Engineer: The target is an HMA domain-containing protein from Microbacterium: MGARGAVGTRTRRIMTQDLADIQLLRIDGMTCSHCEHSVTEALVALPEIAAVTADAAAGTARIEAVGALDLDRIDAAVTEAGYRLVR
The starting binder is a nanobody: DVQLVESGGGLVQPGGSLRLSCAASGRTSSIYTMGWFRQAPGKAREFVVAIRSRPGTDDAVSLEGRFTISRDNAKNTVYLQINSLRPEDTAVYYCASSKTYGRYLPPRENYYDYWGQGTLVTVSS

Structure prediction before any mutation:
């Protein structure tokens, strides 16, 4: 039943959801409400990451991946955003 | 720490239209997705429509073309327009939102972190 309505132009009700692999990242430096947004944008820019949930209170970012994760690429993205990945 | 308040439900006749509103308040800065689910008596809750609440890829996914969603970012509010109403559209409609930013908008309930109390839509026969 993945019907698409009057809004929305993309269809794929089942493809990427079935491939997601969930991982939890620990990230230091998220101290304000806007930090979650910055971390989210940095991570979702990586093509292998399908979804991001950042939680500043917990100091974590939960990611859903559609392929192999590269911790060096993730580290670089988090660092450029101004935060620190805990490895 | 996010509150969602639905409004606009009521009694309508078949063939009519209705617009539901969902206003978000509280820590809305991390909300990326807002959408609507519905639950008819005796049935499982089902996905209706969702849209990204923040600028980015402006995608929406809906159950069918009679349902459209729009947003007003200044008011942190999304609207569900239901056209060509039918008796089977009778249900409690729930607003839901998510801190998860996804490349796709999955129609699964566990994608959504915050839920409103629901607003009843009754389509009389």
């Amino acid at each position: 039943m993945g019907a698409r309505g009057a809004v929305g132009t993309r269809t794929r009700r089942i493809m990427t959801q079935d491939l997601a692999d969930i991982q939890l990242l620990r990230i230091d430096g998220m101290t304000c409400s806007h930090c979650e947004h910055s971390v989210t944008e940095a991570l979702v820019a990586l093509p292998e990451i399908a979804a991001v949930t950042a939680d500043a209170a917990a100091g974590t970012a939960r990611i859903e991946a559609v392929g192999a994760l590269d911790l060096d690429r993730i580290d670089a993205a988090v660092t450029e955003a101004g935060y620190r990945l805990v490895r | 720490d996010v509150q969602l308040v639905e409004s606009g439900g009521g009694l309508v006749q078949p063939g009519g239209s209705l617009r539901l509103s969902c206003a978000a308040s509280g820590r809305t800065s991390s909300i990326y997705t807002m959408g609507w689910f519905r639950q008819a008596p005796g049935k499982a809750r089902e996905f209706v429509v969702a849209i990204r609440s923040r600028p980015g890829t402006d995608d929406a996914v809906s159950l069918e073309g009679r349902f459209t969603i729009s947003r007003d970012n200044a008011k942190n509010t999304v609207y569900l327009q239901i056209n060509s109403l039918r008796p089977e559209d009778t249900a409690v409609y729930y607003c839901a939102s998510s801190k998860t930013y996804g490349r796709y908008l999955p129609p699964r309930e566990n994608y959504y972190d915050y839920w409103g109390q629901g607003t009843l839509v009754t389509v009389s026969s």
How does it sit?

Analyst: Every structure and change in binding here is computed, not measured. Numbering is sequential along each chain. CDR1 meets a target helix around E36, H37 and T40, while CDR2 reaches target R10. CDR3 spans that helix, the following loop and the strand from A50 to T53.

Engineer: Binder S30 hydrogen-bonds to target E36. Weaker or stronger with S30->H?

Analyst: Weaker, by prediction, with no reliable placement. Histidine may be too bulky beside the helix.

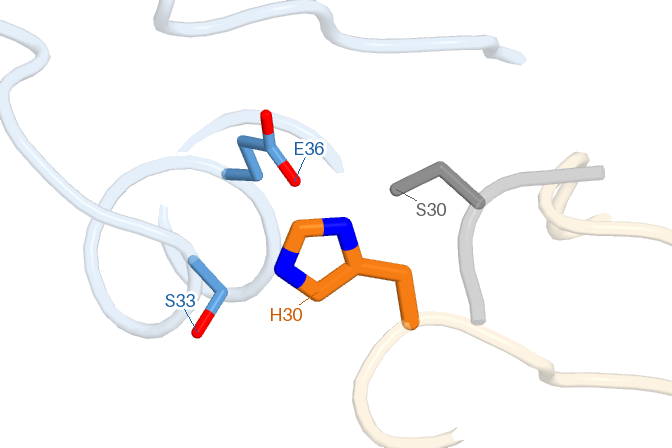
S30->H near target S33 and E36, with the old side chain gray, the new orange and target residues blue. The close-ups each come from a single predicted structure, whose polar contacts are dashed; the description keeps to bonds found in a majority of the models.

Engineer: Binder P107, in CDR3, has no lasting target contact. Could P107->R cost some grip?

Analyst: No, the predicted grip stays about the same. Arginine finds no steady partner either. The binder shifts, gaining contacts with target A54 and E64 but losing R103's bonds to the target loop. The parent, our best design so far, stays.

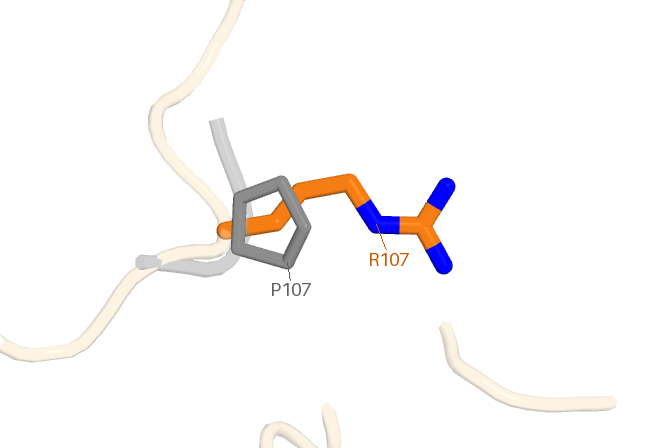
P107->R, with the old binder overlaid on the new pose and no target residue close enough to draw.

Engineer: Binder K99 forms a salt bridge with target E36. Does K99->N make it stick better?

Analyst: Yes, predicted binding improves, making this the parent. Asparagine only grazes target V52 and T53, but the binder moves and its S29 backbone bonds to target H37. The shorter, neutral side chain may permit better seating.

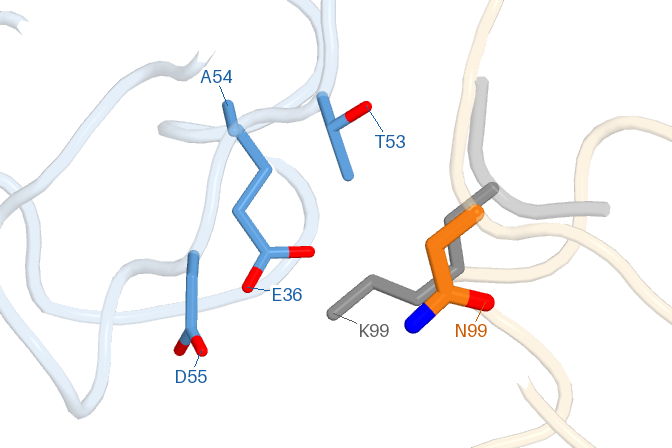
K99->N with target E36, T53, A54 and D55.

Engineer: Binder T100 hydrogen-bonds to target T53. Is T100->S an improvement?

Analyst: It appears not; predicted binding worsens. Serine keeps the bond, but the pose shifts. Threonine's methyl group may help hold CDR3 in shape.

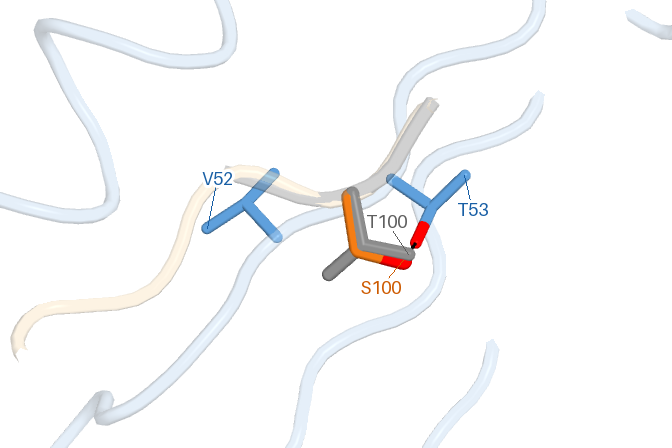
T100->S near target V52 and T53, with the old binder overlaid on the new pose.

Engineer: Binder Y32 rests against target H37 and T40 and hydrogen-bonds to H37. With Y32->F, gain, loss or no real change?

Analyst: A large predicted loss, with no dependable pose. Only the hydroxyl is removed, suggesting the ring alone is insufficient.

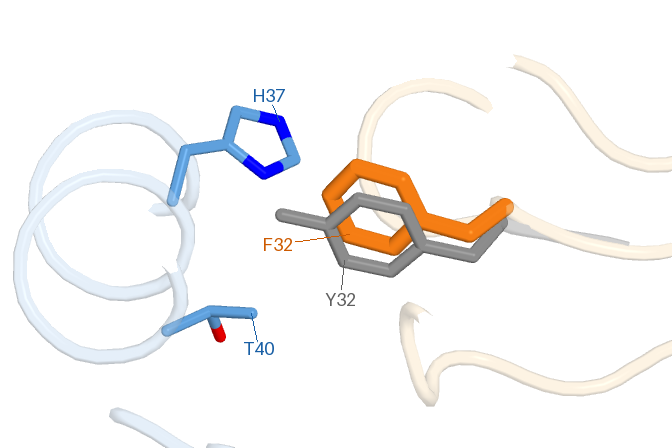
Y32->F on the parent's pose, with target H37 and T40.

Engineer: In the parent, binder R108 forms a salt bridge with target E64. Weaker or stronger with R108->D?

Analyst: Much weaker, as modelled. Aspartate makes no steady contact, and the shifted binder loses R54's packing against target H37. Like charges probably repel where opposite ones paired.

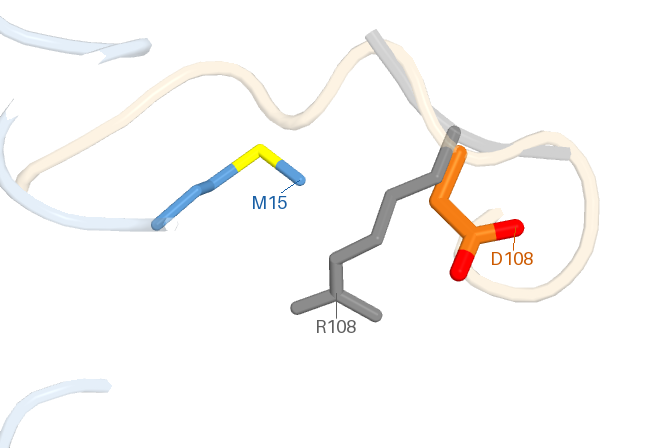
R108->D near target M15, with the old binder overlaid on the new pose.

Engineer: Binder S29 bonds to target S33 and H37, T100 bonds to T53, and G102 brushes A50 and A51. Could S29->N/T100->I/G102->N loosen the grip?

Analyst: Yes, the predicted grip loosens greatly, and the placement becomes uncertain. Isoleucine lacks threonine's hydroxyl, but this step cannot single out one substitution.

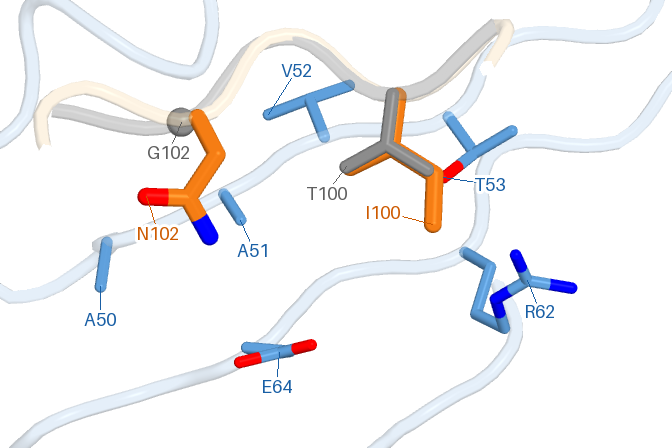
T100->I/G102->N on the parent's pose, with target A50 to T53, R62 and E64.

Engineer: Binder S29 still has those bonds, R54 packs against and bonds to target H37, and Y111 has no regular partner. Does S29->E/R54->Y/Y111->Q help it stick?

Analyst: Yes, computed binding improves, and this becomes the parent. In an adjusted pose, E29 keeps the backbone bond to H37, Y54 has no steady contact, and Q111 hydrogen-bonds to target E64. That new bond may help, but the credit cannot be divided.

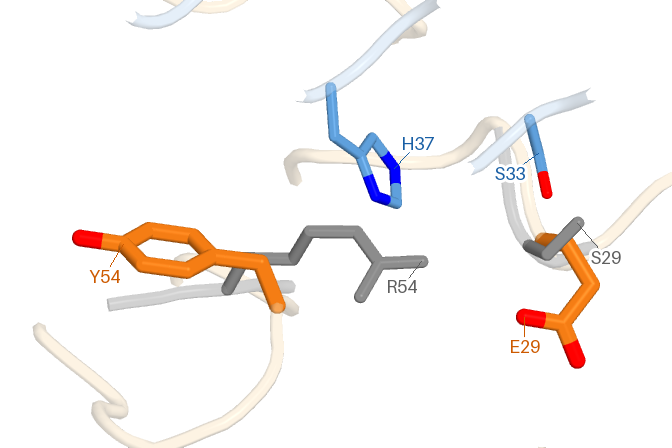
S29->E/R54->Y with target S33 and H37.

Engineer: Binder T100 still bonds to target T53. Is this parent improved by T100->S?

Analyst: It appears not; predicted binding falls sharply. Serine bonds to both T53 and the backbone of target V52, yet the binder shifts and R108 and Q111 both release target E64. Again, threonine's branching may steady the loop.

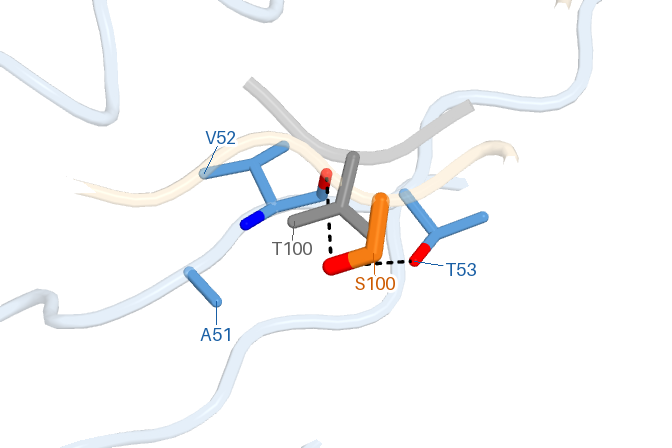
T100->S with target A51, V52 and T53.

Engineer: Binder Y32 now simply packs against target H37 and T40. Gain, loss or no real change from Y32->F here?

Analyst: A large computed loss, again without a trustworthy pose. The hydroxyl seems important even here, which this parent's contacts do not explain.

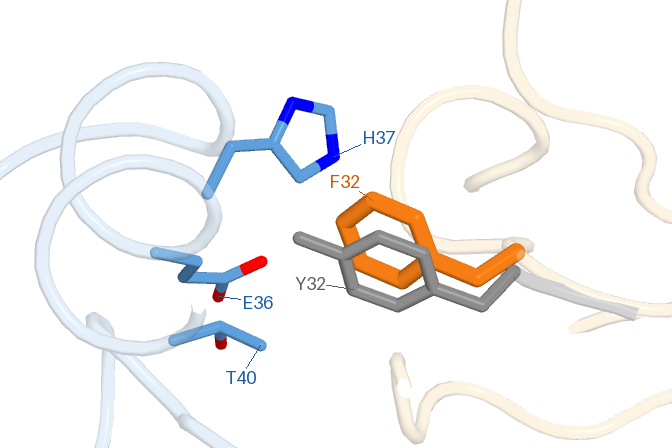
Y32->F on the parent's pose, with target E36, H37 and T40.

Engineer: Binder S30 retains its bond to target E36. Weaker or stronger with S30->G?

Analyst: Far weaker, by prediction. Glycine only skims target S33 and E36, losing the bond and perhaps making CDR1 floppier. With histidine also unfavorable, a small polar residue seems to fit.

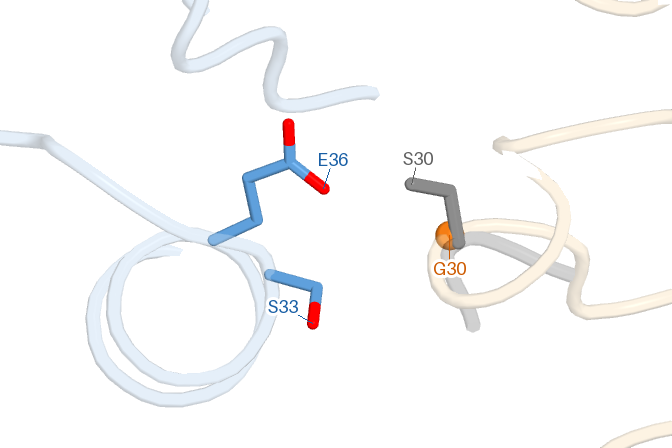
S30->G with target S33 and E36.

Engineer: Could R108->F, replacing the binder arginine paired with target E64, cost some grip?

Analyst: Yes, the modelled grip loosens severely, leaving no convincing pose. Like aspartate, phenylalanine cannot supply the positive charge that E64 presumably favors.

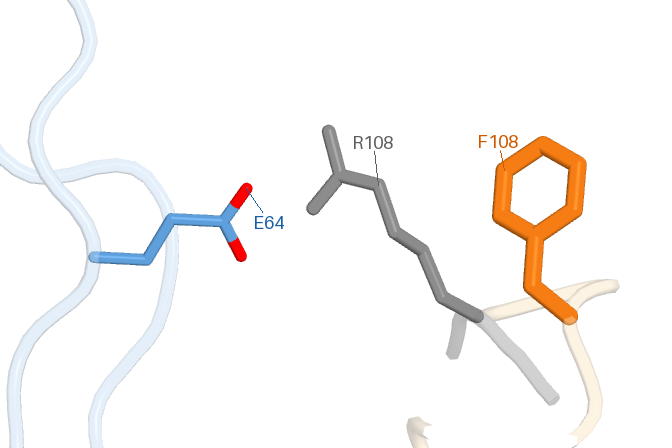
R108->F on the parent's pose, with target E64.

Engineer: Binder Y101 lies against target T40 and V44 and pairs backbones with V52. Does Y101->T make it stick better?

Analyst: No, predicted binding is much worse and the pose is unresolved. Threonine is probably too small to cover that helix surface, which may also undermine the backbone pairing.

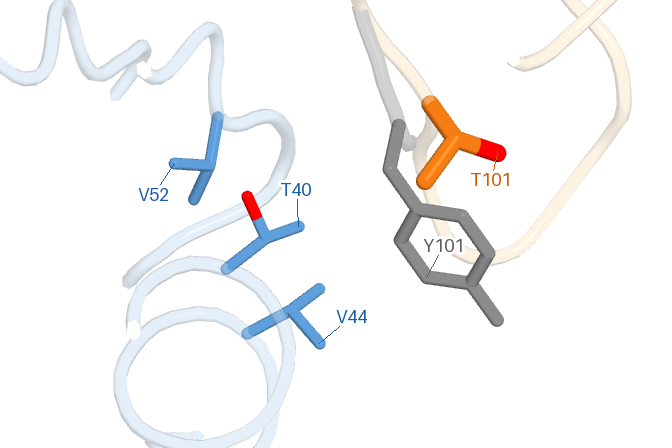
Y101->T on the parent's pose, with target T40, V44 and V52.

Engineer: Binder Q111 hydrogen-bonds to target E64. Is Q111->R an improvement?

Analyst: It appears not; computed binding worsens. R111 packs against E64 and forms a salt bridge, but the binder moves and R108 loses its own. The arginines may compete for one partner.

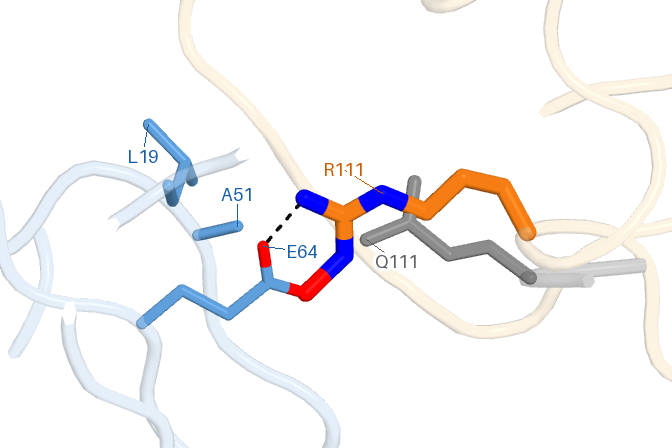
Q111->R near target L19, A51 and E64, with the old binder overlaid on the new pose.

Engineer: Binder N99 grazes target V52 and T53, R103 bonds to the backbone of V44, L46, I49 and A50, and R108 pairs with E64. Gain, loss or no real change with N99->T/R103->V/R108->Q?

Analyst: A large predicted loss, with no settled placement. Removing both arginines plausibly strips away their polar contacts, though the individual effects are inseparable.

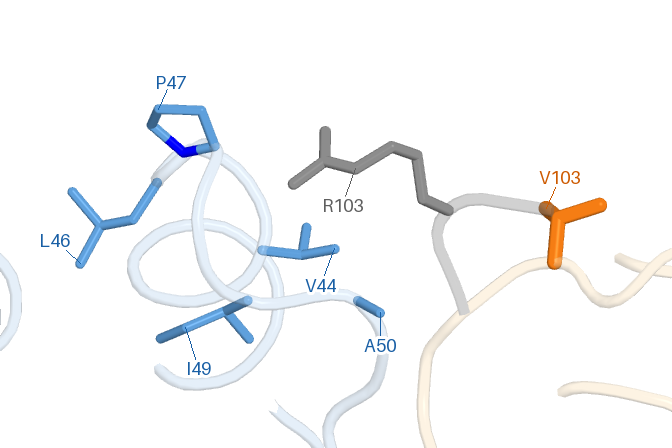
R103->V on the parent's pose, with target V44, L46, P47, I49 and A50.

Engineer: Take binder R103 alone, with those backbone bonds. Weaker or stronger with R103->L?

Analyst: Much weaker in the prediction, and no reliable pose emerges. Arginine can donate hydrogen bonds to carbonyls exposed where the helix ends. Leucine, like valine, cannot, which likely explains the loss.

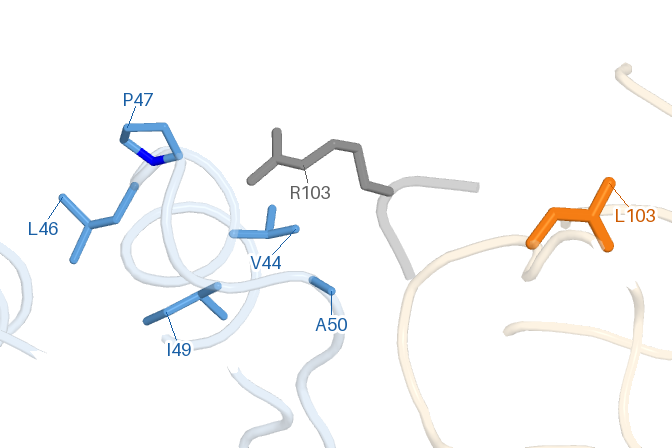
R103->L on the parent's pose, with target V44, L46, P47, I49 and A50.

Engineer: Binder G102 makes only glancing contact with target A50 and A51. Could G102->Y cost some grip?

Analyst: No, the predicted grip tightens, giving a new parent. Tyrosine packs against A51, and the binder resettles with Y32 bonded to target T40. S30 loses target E36, and R108 and Q111 lose E64. Covering the small alanine with a ring apparently helps outweigh those losses.

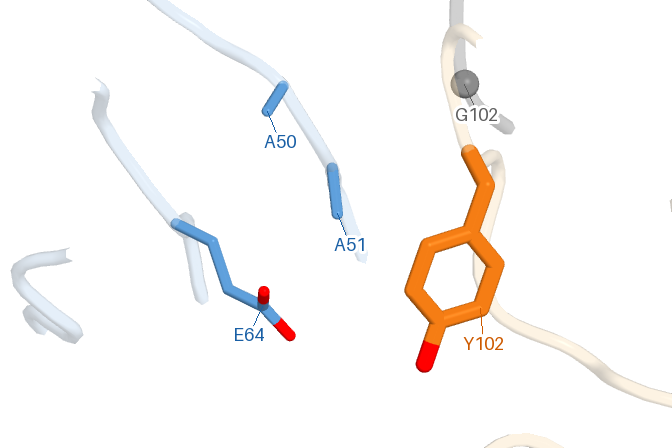
G102->Y with target A50, A51 and E64.

Engineer: With binder Y102 resting on target A51, does Y102->E make it stick better?

Analyst: No, predicted binding worsens, so tyrosine stays. Glutamate scarcely reaches A50 and A51. As the pose shifts, S30 regains target E36 and Y54 trades packing on target H37 for E41. A charged group probably suits this nonpolar patch poorly, especially near target E64.

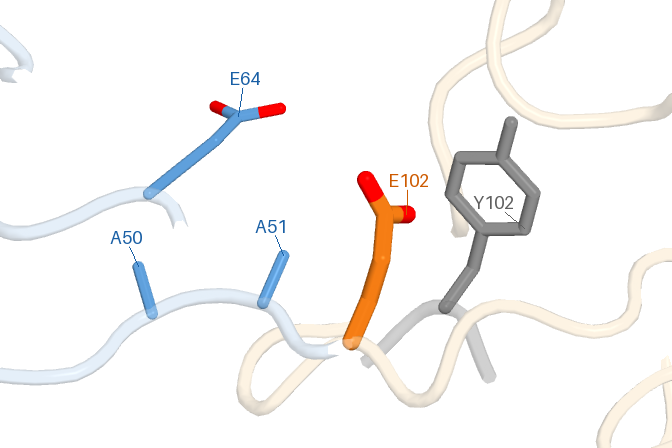
Y102->E with target A50, A51 and E64.

Engineer: Which design is best overall?

Analyst: The one carrying S29->E/R54->Y/K99->N/G102->Y/Y111->Q: DVQLVESGGGLVQPGGSLRLSCAASGRTESIYTMGWFRQAPGKAREFVVAIRSYPGTDDAVSLEGRFTISRDNAKNTVYLQINSLRPEDTAVYYCASSNTYYRYLPPRENQYDYWGQGTLVTVSS
It is predicted to bind far better than the start, with a confidently modelled interface.

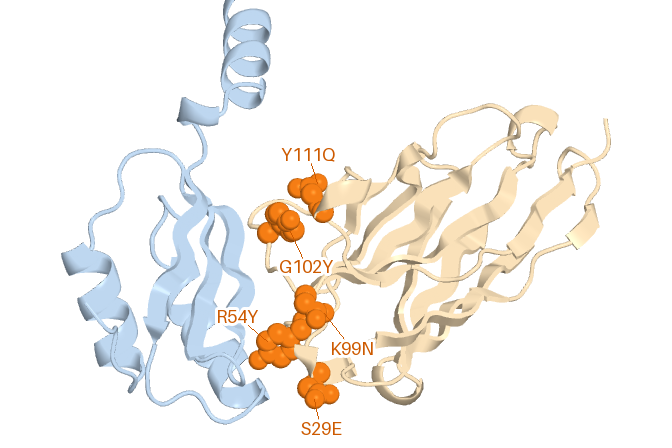
The whole final complex, with the target pale blue, the binder pale orange and side chains differing from the start as orange spheres.

Engineer: What does this target want from a binder?

Analyst: The predictions favor a CDR3 core of threonine at 100 bonding to target T53, tyrosine at 101 covering T40 and V44 and pairing with the V52 backbone, tyrosine at 102 covering A51, and arginine at 103 bonding to the loop backbone. Along the helix, binder Y32 packs against target H37 and bonds to T40. Binder R27 pairs with target E36, E29 meets S33 and H37, and Y54 meets H37 and E41, though these three are not tested individually.

They also favor neutral asparagine over lysine at binder 99. Binder S30 and R108 resist the replacements tried, although their bonds to target E36 and E64 are absent from the best design. They disfavor trimming T100 or Y101, removing Y32's hydroxyl, making 103 nonpolar, putting glutamate at 102, or adding arginine at 111 to compete with R108. An added polar bond is no expected gain if it unseats the rest of the interface.